Researcher: The target is the DM10 domain of human nucleoside diphosphate kinase homolog 7: HSERFVFIAEWYDPNASLLRRYELLFYPGDGSVEMHDVKNHRTFLKRTKYDNLHLEDLFIGNKVNVFSRQLVLIDYGDQYTARQLGSRK

The starting binder is a nanobody: EVQLVESGGGLVQPGGSLRLSCAASGFTLSISFMSWVRQAPGKGLEWIGRIGVLGFIHYNPSLKSLVTISRDNSKNTLYLQMNSLRAEDTATYYCAKAGPYDYRLKNIDGLDYWGQGTTVTVSS

The predicted pose of the binder on its target:
């Protein structure tokens, strides 16, 4: 029904001095985002519209801000995303 | 033609270790989401974990302390290292490749190509 892309995103948590990893989901049809905590297998951010993330921001190595967190995109989250976005810079 | 051939199974004592291999042909393993899955006798399929294109690995949390997934891209081969094996780890172990339309590979439904499996028996 609606296309979505998934990346593995990494946040350095300065309070814990560790890297935390999320699945970052982006829905280009309405500009919404969703995040799932990889380690704890839980929704971290329920799907919500977020105007400051765009499809052109989604490439491996890029730093993106989702609310108060700067995330680094370190891998694709599923085969569909790797196939559709794997050649972009 | 996509082919996956698992090897390295056998009889191992409790507490032992074993490394399983999955030789892939007909596709490039390093650009594919790959999973390990096991099936104990008389039980359903249990997903072990997957490795993504750039090497990020998701593990089944109940198995994470027992297993390590790795790959060797020059040999087009996926590995499953198992340690501290117990009788309940007796199973047939499969490697599997995600299909092109798979959305999030945490479940088995998106795995389109499967090997024949290799059997691990943990017994004293």
């Amino acid at each position: 029904h609606s296309e979505r892309f998934v990346f593995i995103a990494e946040w350095y948590d300065p309070n814990a001095s560790l890297l935390r990893r999320y699945e970052l989901l982006f829905y280009p049809g309405d500009g919404s985002v969703e995040m799932h905590d990889v380690k704890n297998h839980r929704t971290f951010l329920k799907r919500t519209k977020y105007d400051n993330l765009h499809l052109e921001d989604l490439f491996i190595g890029n730093k993106v801000n989702v609310f108060s967190r700067q995330l680094v995109l370190i891998d694709y989250g599923d085969q569909y995303t790797a196939r559709q976005l794997g050649s972009r810079k | 033609e996509v082919q996956l051939v698992e090897s390295g199974g056998g009889l191992v004592q409790p507490g032992g270790s074993l490394r399983l291999s999955c030789a892939a042909s007909g596709f490039t393993l390093s650009i594919s989401f790959m999973s390990w899955v096991r099936q104990a006798p008389g039980k359903g399929l249990e997903w072990i974990g997957r490795i993504g294109v750039l090497g990020f690995i998701h593990y089944n949390p109940s198995l994470k302390s027992l297993v390590t997934i790795s790959r060797d891209n020059s040999k087009n081969t996926l590995y499953l290292q198992m340690n501290s094996l117990r009788a309940e780890d007796t199973a047939t172990y499969y490697c599997a490749k995600a299909g092109p339309y798979d959305y999030r590979l945490k479940n088995i439904d998106g795995l389109d190509y499967w090997g024949q499996g290799t059997t691990v028996t943990v017994s004293s």

Where does it sit?

Modeller: All structures and binding effects here are inferred by computation, not observed. Numbering is sequential along each chain, with no antibody scheme. The binder's CDR1 and CDR2 lie along target residues D75 to Q79, which run from a strand through a loop into a helix. CDR2 also reaches target I8, R21 and V38, while CDR3 lies by target R83 and R4.

Researcher: The starting design is our first reference. In CDR3, A98 grazes target Q79, and D102 grazes target D78, Q79 and Y80. What do A98Y and D102T do?

Modeller: Predicted binding is weaker, so the reference stays. T102 gains a backbone hydrogen bond with target Y80, but Y98 finds no lasting partner. Binder R50 and H58 lose their contacts with target G77 and V38, which may outweigh the gains.

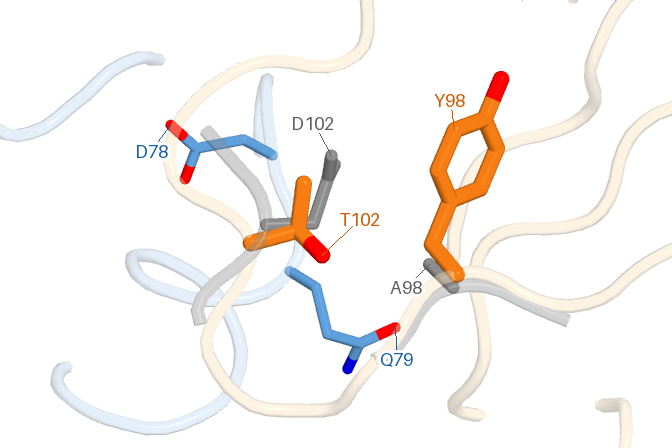
A98Y and D102T, with old side chains in gray, new ones in orange, and target D78 and Q79 in blue. These views use one predicted model apiece and draw its polar contacts as dashes; some don't hold up in repeat predictions, and the text doesn't count them.

Researcher: What about D102R with R104K? In CDR3, D102 makes only glancing contact, and R104 sits near the like charge of target R4.

Modeller: The calculation strongly disfavors the pair, and it is dropped. The nanobody can no longer be placed reliably. Added positive charge near target R4 could be responsible, but neither edit is isolated.

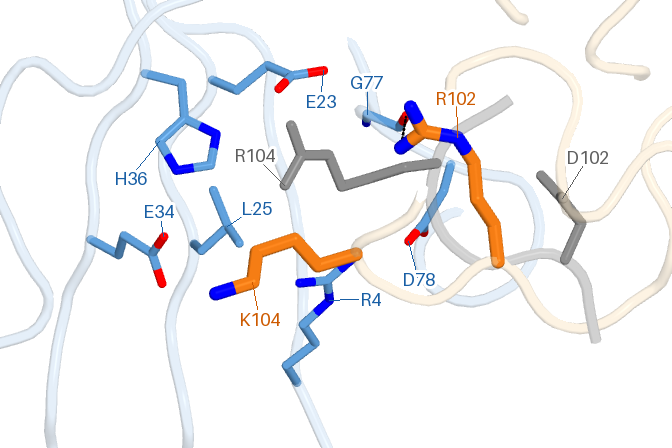
D102R and R104K, shown with target residues including R4, E23 and D78.

Researcher: In CDR2, R50 hydrogen-bonds to the backbone of target G77, and the backbone of G55 bonds to target D75. How do R50N and G55I fare?

Modeller: Predicted affinity is far lower, so neither is kept. No dependable binding arrangement emerges. Asparagine may be too short to replace arginine, and branched isoleucine may not fit the loop shape that glycine allows.

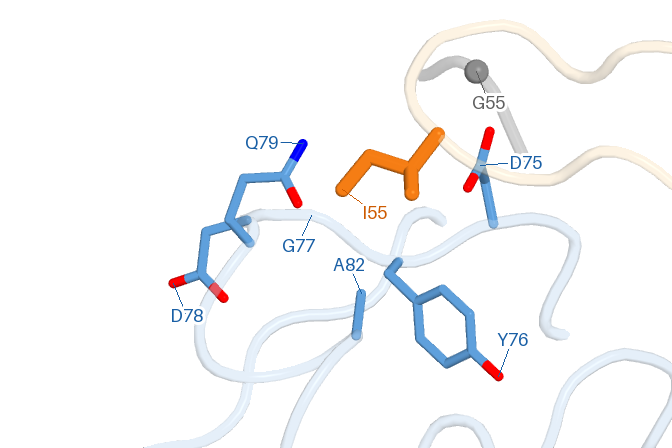
G55I with target D75 to Q79, the old binder laid onto the new pose.

Researcher: Suppose that glycine, bonded to target D75, takes G55N instead, alongside Y103D. In CDR3, Y103 just brushes target R4 and D78.

Modeller: The modelled interaction gets weaker, and the reference stands. N55 hardly meets target D75, binder F56 loses its backbone bond to that residue although V53 gains one, and D103 has no stable contact. Both replacements of G55 are consistent with a preference for glycine, though each comes with another edit.

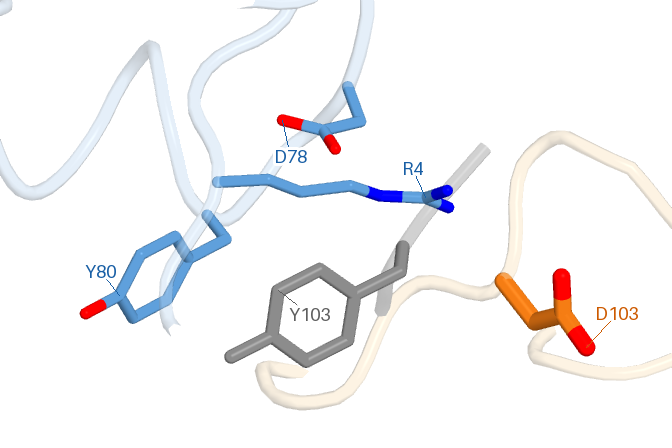
Y103D with target R4, D78 and Y80.

Researcher: What of G99Q and K106R in CDR3? G99 lightly touches target Q79, as K106 does target H41.

Modeller: This step is predicted to be probably deleterious and is set aside. R106 hydrogen-bonds to and rests against target H41, while Q99 holds nothing steadily. Binder V53 and L54 lose contacts with target Y76 and D75, so the gains may come at the expense of that strand.

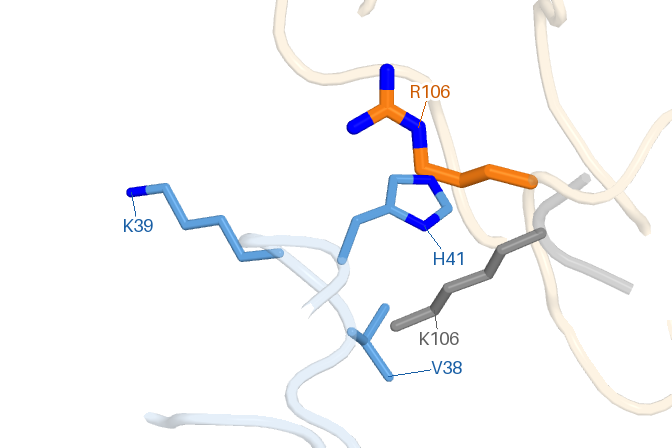
K106R with target V38, K39 and H41, the old binder superimposed on the new pose.

Researcher: F33 in CDR1 lies across target Y76 to Q79, with a backbone bond to the latter. P100 in CDR3 leans on target R83. What happens with F33P and P100E?

Modeller: Predicted binding is much weaker, and the pair is discarded. The placement is too uncertain to read contacts from. Proline lacks an amide hydrogen and restricts the backbone, so it might disrupt CDR1, but this step cannot separate the edits.

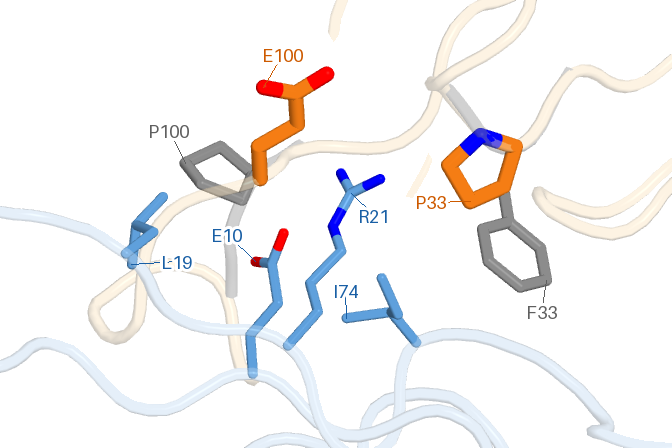
F33P and P100E with target E10, L19, R21 and I74, the old binder overlaid on the new pose.

Researcher: And I31V with L54G? I31 in CDR1 bonds through its backbone to target Q79. L54 in CDR2 contacts target I60 and D75, with a backbone bond to the latter.

Modeller: They are predicted to be neutral, leaving the reference unchanged. Both backbone bonds survive, as they need no particular side chain. The leucine's packing disappears, perhaps offset by new contacts such as binder V53 against target A82.

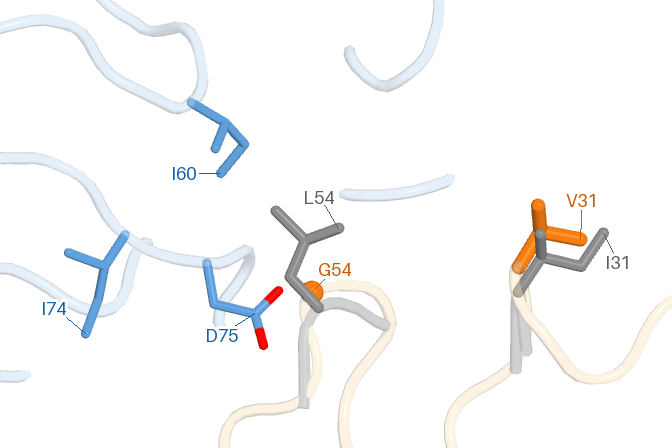
L54G and I31V, shown with target I60, I74 and D75.

Researcher: How about L54V and R104W, changing the leucine against target I60 and D75 and the arginine near target R4?

Modeller: Predicted affinity is about the same, so neither is adopted. V54 retains the leucine's contacts, and W104 settles against target E23. Any relief from charge repulsion may be cancelled by binder F56 and H58 leaving target V38.

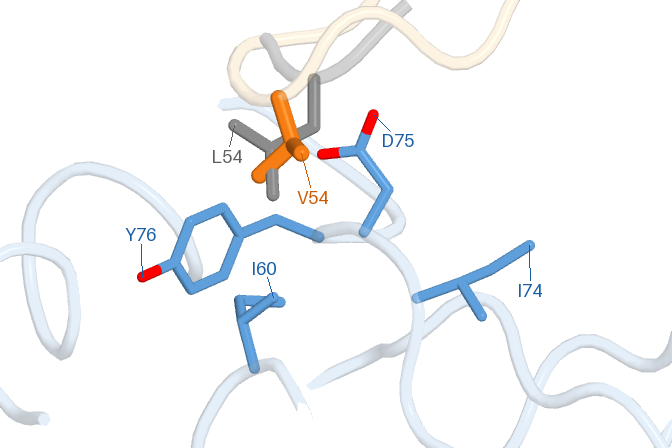
L54V with target I60, I74, D75 and Y76.

Researcher: I31 has its backbone bond to target Q79, and H58 in CDR2 rests on target V38. What do I31Q and H58R give?

Modeller: The modelled interaction probably gets weaker, and the reference holds. Q31 keeps the bond, and R58 forms a salt bridge with target E23. However, binder K97 now approaches the positive target R83, and binder V53 leaves target Y76, which may cost more than the bridge provides.

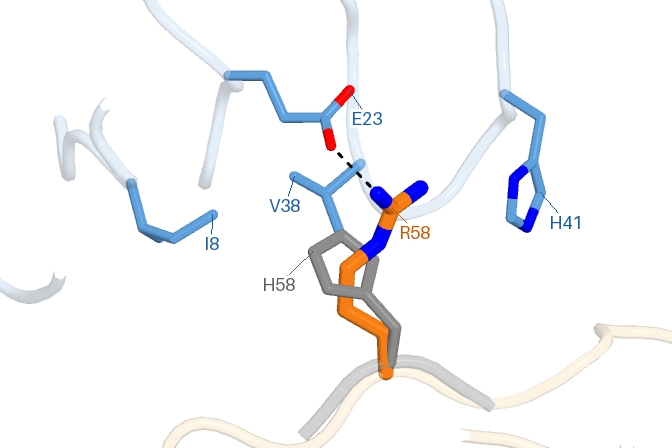
H58R with target I8, E23, V38 and H41.

Researcher: Take F56Y with P100E. F56 in CDR2 contacts target I8, R21, V38 and D75, with a backbone bond to that aspartate. P100 lies against target R83.

Modeller: Predicted binding is stronger, and this becomes the reference. Y56 sits against target I74 and D75. E100 packs against target Q79 and Y80, bonds to both backbone to backbone, and forms a salt bridge with target R83. That closer fit to the helix plausibly helps, though the credit belongs to the pair. It also suggests that F33P was the earlier difficulty.

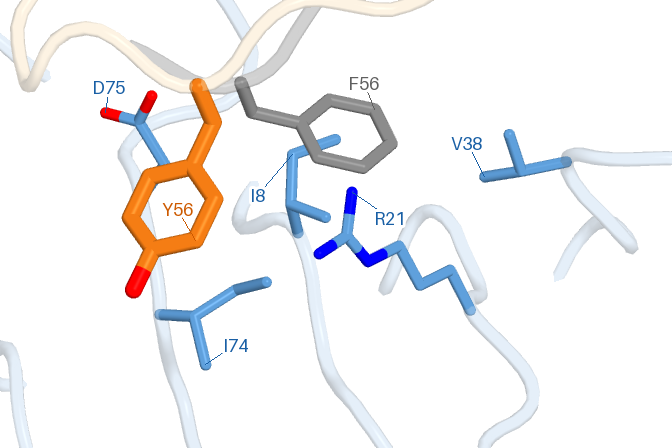
F56Y with target I8, R21, V38, I74 and D75.

Researcher: From this reference, what about I31E and L54G? I31 still bonds to target Q79, and L54 touches target I60, D75 and Y76.

Modeller: The calculation disfavors them, so both are left behind. Their backbone bonds persist, but the nanobody shifts, and binder E100 and R50 lose their holds on target Q79 and G77. Since L54G is tolerated alongside I31V, the new glutamate is a suspect, although the reference also differs.

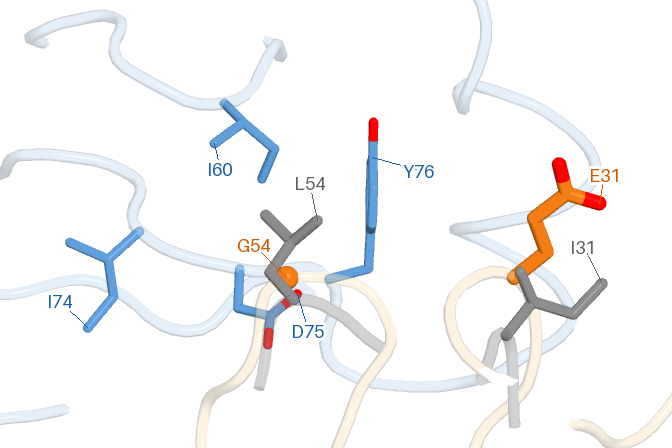
L54G and I31E, shown with target I60, I74, D75 and Y76.

Researcher: In CDR3, E100 engages target Q79, Y80 and R83, and L105 touches target V38. What comes of E100M and L105W?

Modeller: The modelled interaction is essentially unchanged, and the reference remains. M100 keeps the backbone bonds and trades the salt bridge for packing against target R83, while W105 meets target I8. Backbone pairing and fit may therefore matter more than charge at position 100.

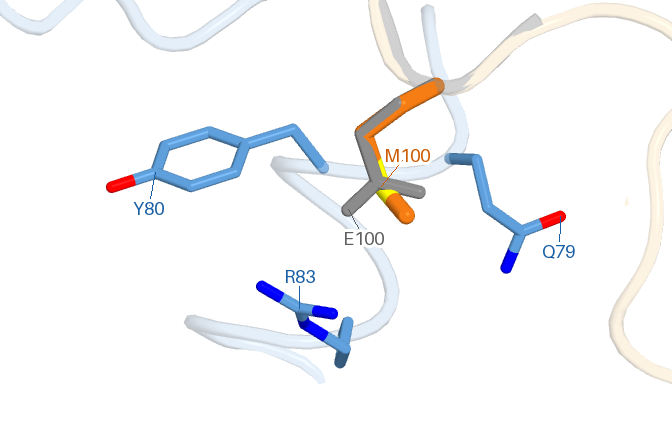
E100M with target Q79, Y80 and R83.

Researcher: What about F33L with D102S? F33 covers target Y76 to Q79, while D102 skims target G77 and D78.

Modeller: Predicted affinity is slightly higher, and both edits enter the reference. L33 packs against target D78 and Q79 and regains the backbone bond to the latter. S102 remains peripheral, and binder R50 loses its bond to target G77. The restored bond, or less negative charge near target D78, could explain the small gain.

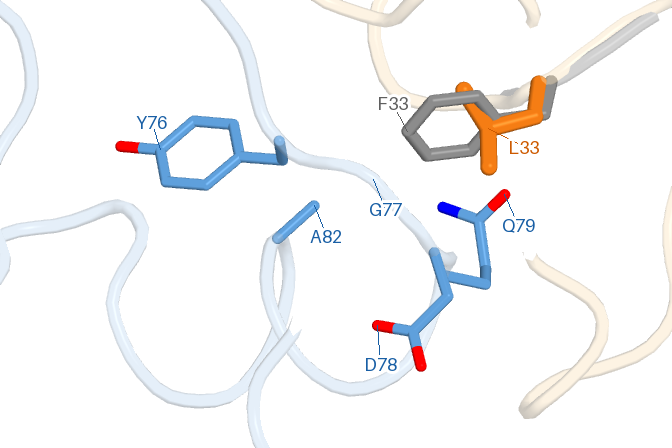
F33L with target Y76 to Q79 and A82.

Researcher: Here L54 contacts target I60 and D75, including the backbone bond, and A98 has no lasting partner. How do L54G and A98P fare?

Modeller: The pair is predicted to be beneficial and is carried forward. Neither new residue steadily touches the target, so their own contacts do not explain it. Binder R50, however, gains a salt bridge with target D75 and bonds to the backbone of target Y76 and G77. A more flexible CDR2 or a stiffer CDR3 might permit this. Given its mixed history, L54G cannot be credited alone.

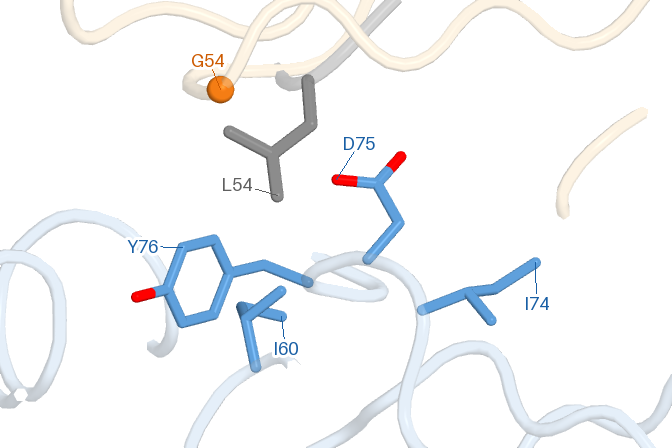
L54G with target I60, I74, D75 and Y76.

Researcher: Which design is best overall?

Modeller: That one, carrying F33L, L54G, F56Y, A98P, P100E and D102S. Its predicted binding is far stronger than at the start, and its interface is modelled with confidence.

Its sequence is: EVQLVESGGGLVQPGGSLRLSCAASGFTLSISLMSWVRQAPGKGLEWIGRIGVGGYIHYNPSLKSLVTISRDNSKNTLYLQMNSLRAEDTATYYCAKPGEYSYRLKNIDGLDYWGQGTTVTVSS

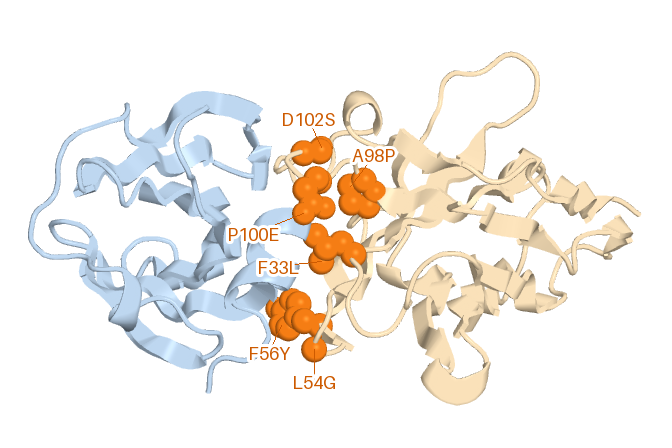
The final complex, with the target pale blue, the binder pale orange, and side chains that differ from the start as orange spheres.

Researcher: What does this target want from a binder?

Modeller: The predictions favor hydrogen bonding along target D75 to Y80. Binder R50 supplies a long, positive side chain for target D75 and the adjacent backbone. Binder positions 31 and 33 hold target Q79 through their backbones, with leucine at 33 adding packing. Position 100 suits an extended side chain, glutamate or methionine, that lies along the helix to target R83.

On the target's strands, the favored design uses aromatic residues that also hydrogen-bond: binder Y56 with target E10 and R21, binder H58 with target R21 and D75, and binder Y103 with target H36, while also covering target V6, E23 and L25. Small residues suit binder positions 55 and 102, and glycine at 54 is favored in company with proline at 98.

The predictions argue against proline at 33, glutamate at 31, shortening R50, enlarging G55, and bringing more positive charge near target R4 or R83. Each caution rests on paired edits, so it remains an inference.